The target is the TetR-like C-terminal domain-containing protein from Catenibacterium sp., possibly a single domain of it: MNEFDEDMSIDFKSSLTQTLNSLKKYETFVEQACLIDGQNSLKEHMLYHCIAFDLKWHEHCIGEPLSKELKFATLYHTNASHSMVLQWILDGMKEPIDELVDNINHMRYLGLKDLLKDHSPYR

The starting binder is a nanobody (VHH), numbered sequentially along its chain: EVQLVESGGGLVQAGGSLRLSCAASGSTVSNNPMGWYRQAPGKQRVVVASIFSSGKTRYSNSVKGRFTISRDNAKNTVYLQMNSLKPEDTAVYYCWLFRGFFRDYWGQGTQVTVSS

This is the structural model for those sequences.
Amino acid sequence: MNEFDEDMSIDFKSSLTQTLNSLKKYETFVEQACLIDGQNSLKEHMLYHCIAFDLKWHEHCIGEPLSKELKFATLYHTNASHSMVLQWILDGMKEPIDELVDNINHMRYLGLKDLLKDHSPYR
Amino acid sequence: EVQLVESGGGLVQAGGSLRLSCAASGSTVSNNPMGWYRQAPGKQRVVVASIFSSGKTRYSNSVKGRFTISRDNAKNTVYLQMNSLKPEDTAVYYCWLFRGFFRDYWGQGTQVTVSS
């Protein structure tokens, strides 16, 4: 049983799934709040929290402070994932959550495998 | 409300050992990724040891072979066993618990001082 390789991916996927389910539970409020632009908007707040999380998450996975290159790659993928979630919200949350989560995880796998190597939480 | 309380810090001679404890309330330690971070004077807080929901662990190179992270589900507590301590291990040690993208928690920190 290859639990160690899958466990880190399970942590990311289940966390994102739980987050998206929470957004869907409050669908009407979340959709209306994400139409608001500007400082202190919900979507800006979400982005900053996702950045903080992803930086800690990658450091947690590799067990070392992130290099400049890995910080940049982390921020790059955080912004991309955030934009895809925002699009999903504004489109009425129609795409199944499991498919969105799997697509985000796969894009991070492809984009980060050479930087994270054996420490990658994406499979 | 999730709360994390660290204990077990103190002053120790180089080569000595300490065990840090992080008692959690409001969430279980067995279902959440957790870790120990440290912040030396004038430095940024950096990861020391990680434990994942599965029990898989990771260690920074500076502590690998000397420190061990573990958890006791019955006591809802995560530990950091620190052996062969060095002056460069001197720092405030923080427990971290991940509960979701918007929900992570830190303890108050416990001071570890290693004298030569």

All structures and binding outcomes here are computational predictions, and none comes from an assay.

Trial 1 makes R58→K in the binder's CDR2, and the predicted interaction with the target is about the same. The lysine lies against target M8 and hydrogen bonds to H119 and the backbone of C61. The starting design has no reliable pose to compare these contacts with, and it remains the template, the best design so far.

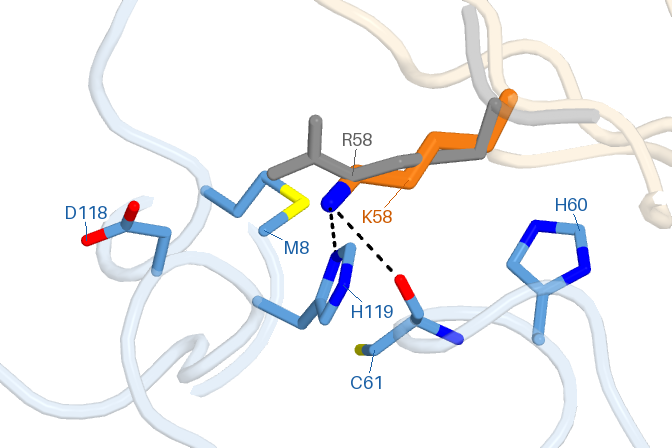
R58→K near target M8, C61 and H119, with the old side chain in gray, the new one in orange and target residues in blue, as in all close-ups. The close-ups each come from a single predicted structure, whose polar contacts are dashed; the text goes by what most predictions agree on, which may be fewer bonds.

In trial 2, F101→L + D104→N in CDR3 is predicted to weaken binding. The pair removes an aromatic ring and a negative charge. Neither design settles into a dependable pose, so contacts cannot explain the loss, and the template stays.

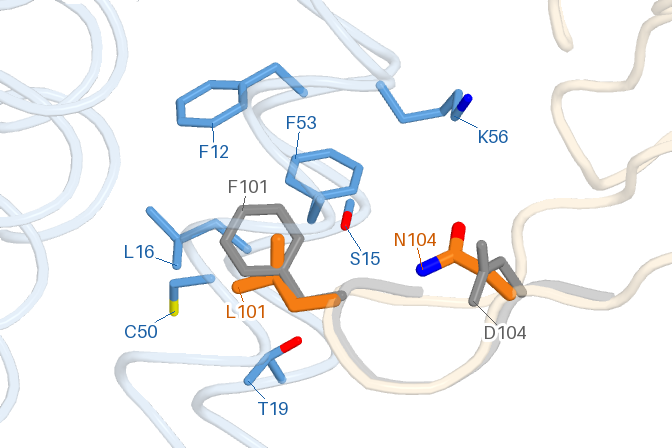
F101→L + D104→N with target F12, T19, F53 and K56.

Trial 3, S50→V in CDR2, seems to disfavor complex formation in the model. A small hydroxyl side chain gives way to a branched, nonpolar one. Again neither pose is trustworthy enough to show why this matters, and the serine is kept.

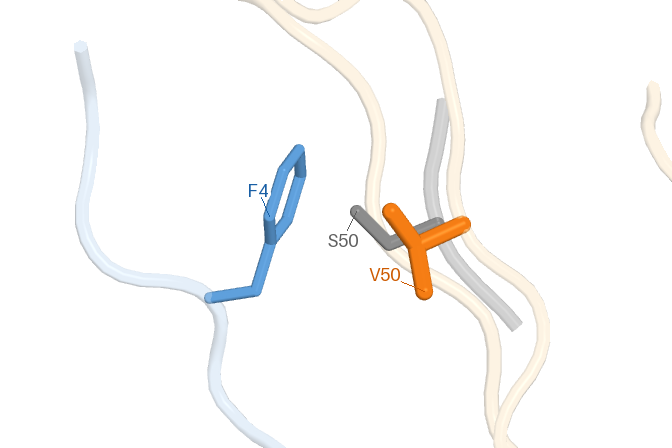
S50→V near target F4, with the old binder laid onto the new pose.

Trial 4 makes R99→Q in CDR3, and the predicted outcome is improved engagement of the target. The binder now has a defined pose, in which its glutamine only grazes target Q18. So light a contact hardly explains the gain, which may come from removing a long, positively charged side chain. This variant becomes the template.

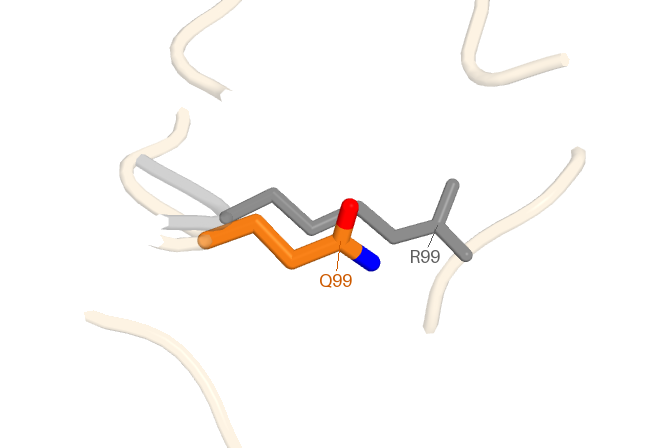
R99→Q, with no target residue close enough to be drawn.

For trial 5, S53→L in CDR2, the expectation is weaker binding. Binder S53 hydrogen bonds to target D11 through both its backbone and its side chain. Leucine is bulkier and has no hydroxyl to offer the carboxylate, which may be why the pose becomes uncertain. The template is unchanged.

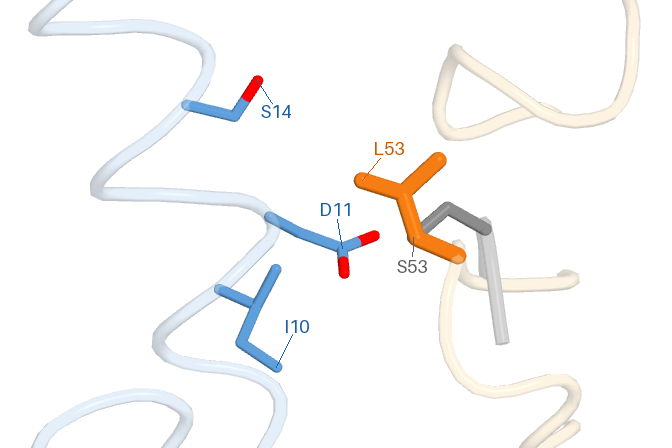
S53→L with target I10, D11 and S14.

Trial 6 combines K56→G in CDR2 with F101→Y + D104→E in CDR3, and the variant is predicted to be a much improved binder. Binder F101 rests against target F12, S15, L16 and F53. Tyrosine extends this packing to T19, C50 and D54, hydrogen bonds to D54, and makes backbone hydrogen bonds with S15, T19 and H49. Its polar tip plausibly suits a hydrophobic pocket that includes an acid.

Binder E104 preserves the salt bridge to target K56, while binder G56 gives up the lysine's packing on target F4 and M8, only brushing F4. The gain cannot be assigned to any one substitution, and all three enter the template.

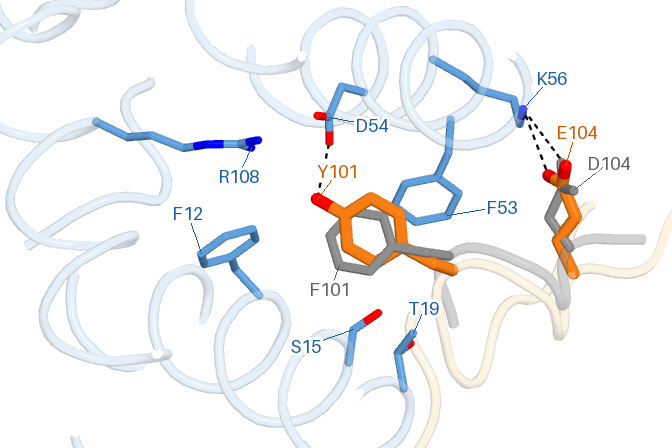
F101→Y + D104→E with target F12, T19, F53, D54 and K56.

With trial 7, S50→D + S53→D in CDR2 + G100→T in CDR3, the modelled interaction is greatly weakened. Binder S50 sits against target H60 and hydrogen bonds to its side chain and backbone, while binder G100 skims target S15, Q18, T19 and F53. The variant has no credible pose. An aspartate at binder position 53 might repel target D11, and the other two substitutions could crowd close contacts, but their effects cannot be separated. None is kept.

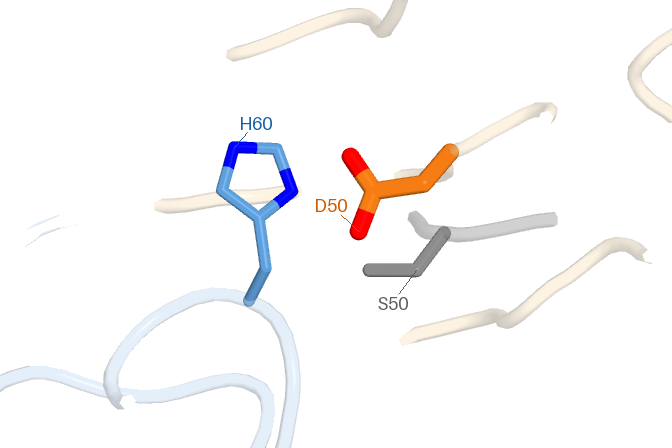
S50→D beside target H60.

In trial 8, I51→T in CDR2 is predicted to leave binding about unchanged. The isoleucine has only marginal contact with target H60, and the threonine gains a backbone hydrogen bond to it. That bond needs no particular side chain and brings no clear benefit here, so the template keeps I51.

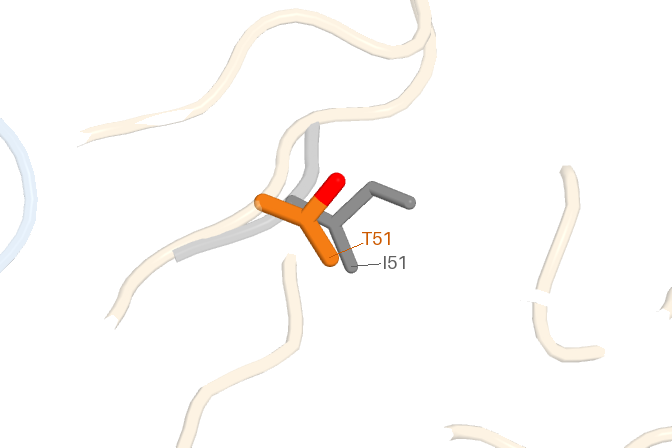
I51→T, with no target residue within drawing range.

Trial 9, G56→S in CDR2 + Y101→M in CDR3, seems to strongly disfavor the modelled complex. The pose is no longer reliable. Methionine has neither the ring that packs among target F12, L16 and F53 nor the hydroxyl for D54, making it the likelier cause, although the serine replacing a glycine near target F4 may contribute. The template stays.

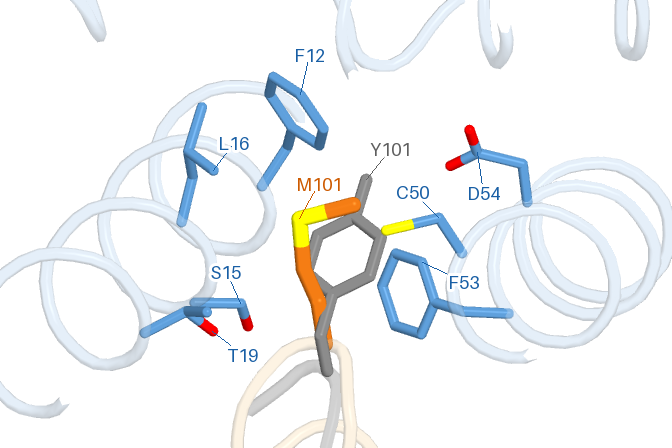
Y101→M with target F12, L16, F53 and D54.

Trial 10 makes G100→S in CDR3, and the computed outcome is an improvement. Where glycine only skims the target helix, serine packs against its S15, and neighboring binder Q99 gains a backbone hydrogen bond to target Q18. A small side chain may fill the gap and steady the loop. S100 joins the template.

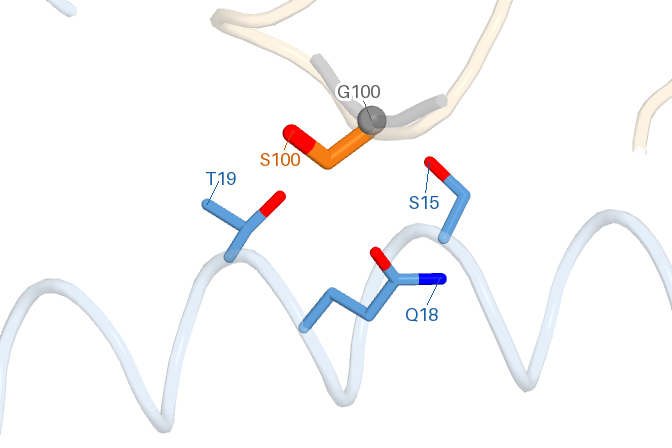
G100→S with target S15, Q18 and T19.

For trial 11, T57→N in CDR2 + F98→I + F102→V in CDR3, binding is expected to be much weaker. Binder position 57 has no lasting target contact in either form. Binder F98 lies on target S15, F53 and W57, and isoleucine loses S15. Binder F102 covers target T19, M46 and H49, whereas valine scarcely reaches T19 and H49. Shrinking both rings probably costs more than the few contacts gained elsewhere repay, though neither is tested alone. The variant is dropped.

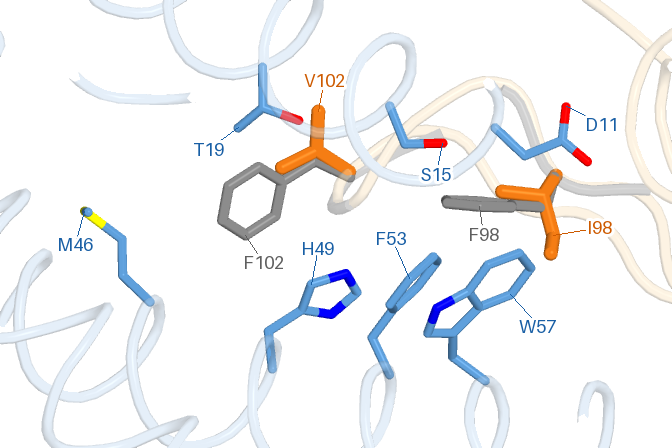
F98→I + F102→V with target S15, T19, M46, H49, F53 and W57.

Trial 12, R58→Y in CDR2, gives a variant predicted to be a severely compromised binder. The arginine packs against target M8 and C61 and hydrogen bonds to H119 and the backbones of C61 and D118. With tyrosine, no dependable pose remains. Since lysine is tolerated in the starting design, the site appears to suit a long, flexible, positively charged donor better than a rigid ring. R58 stays.

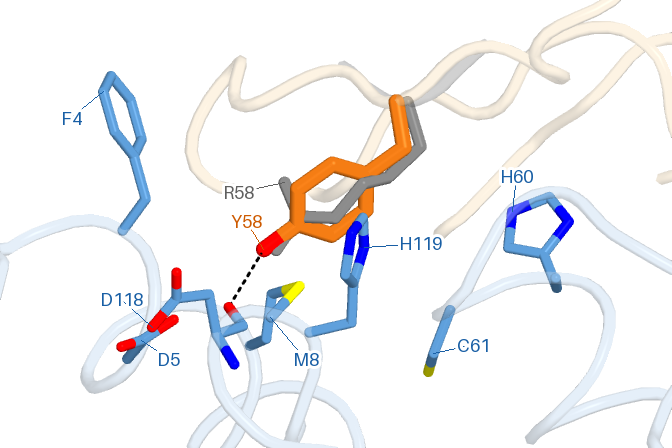
R58→Y with target M8, C61, D118 and H119.

With trial 13, N32→Y in CDR1, the predicted interaction is preserved. The asparagine makes no persistent target contact. Tyrosine just reaches target Q18, while binder Q99 loses its backbone hydrogen bond to that residue. The position appears peripheral, with room for a ring but little reward, and the template is unchanged.

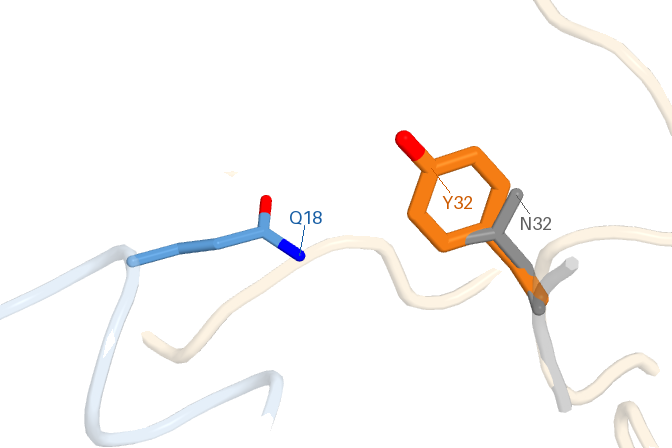
N32→Y near target Q18.

In trial 14, G35→K in CDR1 is predicted to weaken binding sharply. The glycine lies in light contact with target H60, and the lysine variant cannot be placed with confidence. There is probably no room for a long, charged side chain so close to the target helix. G35 is retained.

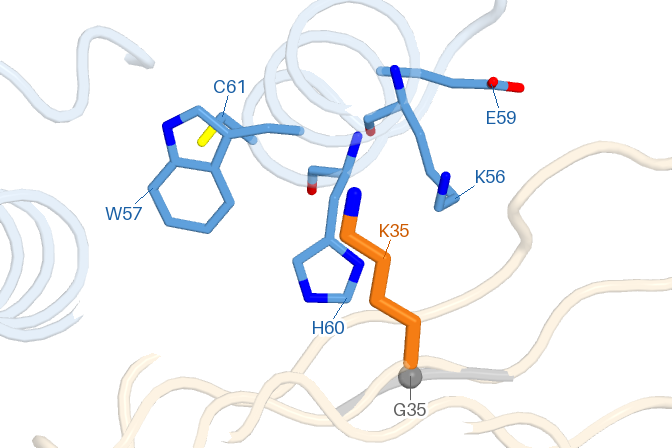
G35→K with target K56, W57, E59 and H60, the variant laid onto the earlier design's pose.

Trial 15, P33→R in CDR1, seems to heavily disfavor complex formation in the model. The proline nestles against target D11 and W57. Arginine could in principle pair with D11, but the pose becomes unreliable, suggesting that the compact shape or backbone restraint of proline matters more. The template keeps P33.

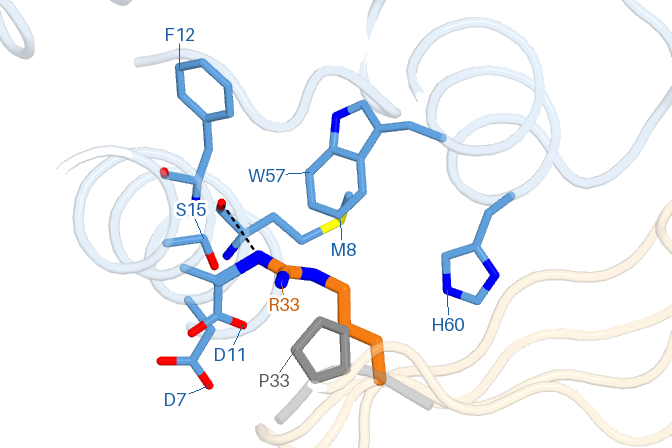
P33→R with target D7, D11 and W57.

Trial 16 makes I51→L in CDR2 + R103→S in CDR3, and the predicted outcome is better engagement. Binder L51 gains a backbone hydrogen bond to target H60, while S103 gives up the arginine's faint contact with target S22. Elsewhere, binder S100 gains packing on target Q18, binder F102 reaches target L23, and binder framework S60 forms a backbone hydrogen bond with target G63. Binder P33, M34 and Y37 lose contacts with target W57, H60 and K56, respectively.

Threonine makes the same bond at position 51 without benefit, so a small resettling of the interface may matter more. Neither substitution is isolated, and both enter the template.

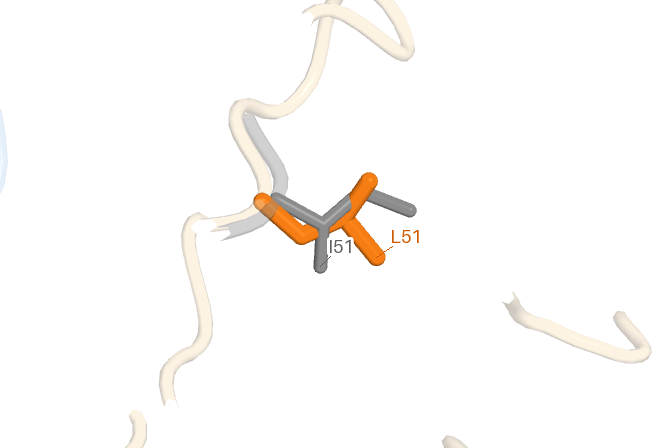
I51→L, with no target residue near enough to show.

For trial 17, S50→H in CDR2 + F102→T in CDR3, the expectation is far weaker binding. No convincing pose survives. Histidine may be too large for the serine's hydrogen-bonded place against target H60, and threonine is probably too short to cover target T19, L23 and H49 as the phenylalanine does. Either could be responsible, and neither is carried forward.

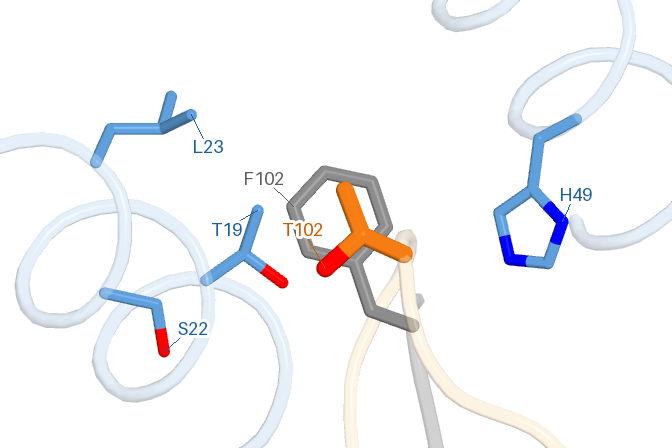
F102→T with target T19, S22, L23 and H49.

Trial 18, Y101→L in CDR3, yields a variant predicted to be a much poorer binder. Leucine keeps the packing on target T19 and F53 and the backbone hydrogen bond to T19, but loses F12, L16, H49, C50 and D54. Binder S60 and Q99 also lose their backbone hydrogen bonds. Hydrophobicity alone appears insufficient without the tyrosine's reach and hydroxyl, and Y101 stays.

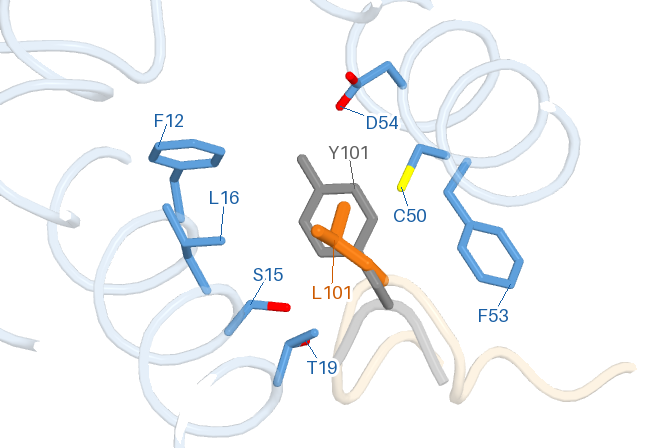
Y101→L with target F12, L16, T19, C50, F53 and D54.

With trial 19, Y101→K in CDR3, the modelled interaction is greatly weakened. Lysine forms a salt bridge with target D54, but brings its positive charge close to target R108 and gives up the tyrosine's packing. Binder F102 and E104 also lose contact with target L23 and F53, respectively. One ion pair apparently cannot replace a well-fitted ring, and the template stands.

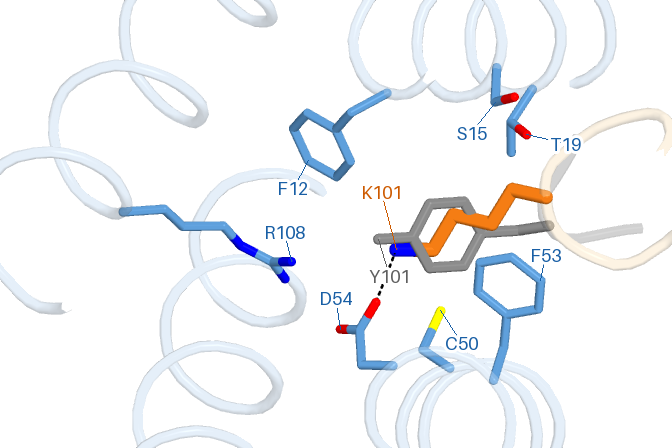
Y101→K with target F12, F53, D54 and R108.

The best design overall is the template from trial 16, carrying I51→L + K56→G + R99→Q + G100→S + F101→Y + R103→S + D104→E. It has a confidently modelled interface and is predicted to bind far better than the start: EVQLVESGGGLVQAGGSLRLSCAASGSTVSNNPMGWYRQAPGKQRVVVASLFSSGGTRYSNSVKGRFTISRDNAKNTVYLQMNSLKPEDTAVYYCWLFQSYFSEYWGQGTQVTVSS

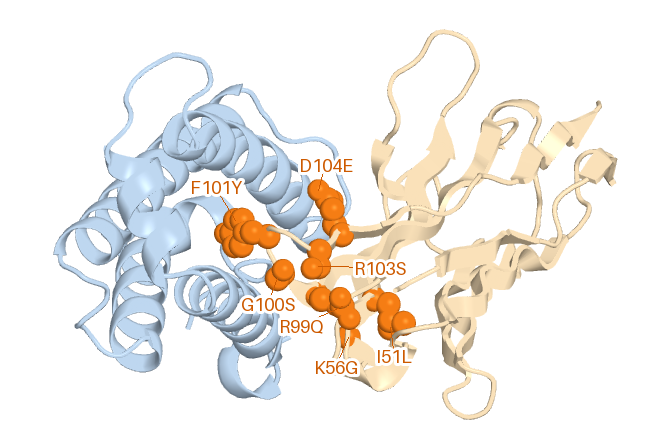
The whole final complex, with the target in pale blue, the binder in pale orange and side chains that differ from the start as orange spheres.

Against this target, the predictions favor an aromatic CDR3 laid across the helices. The clearest preference is for tyrosine at binder position 101, packing among target F12, L16, T19, C50 and F53 and hydrogen bonding to D54. Flanking it are binder F98 on target S15, F53 and W57, and binder F102 on target T19, L23 and H49, although these two are only tested in combinations. Glutamine is preferred to arginine at binder position 99 and serine to glycine at 100, while an acid at 104 pairs with target K56.

In CDR2, the predictions favor small hydroxyl side chains at binder positions 50 and 53, facing target H60 and D11, and a long basic residue at 58 reaching target C61 and H119. Binder F52 on target M8, W57, H60 and C61, W96 and W106 on target K56, and the framework contacts along target E59 to P65 complete the modelled interface but are untested. The changes to avoid are long charged residues in place of binder P33 or G35, larger side chains at 50 or 53, tyrosine at 58, and smaller or positively charged replacements for the CDR3 rings.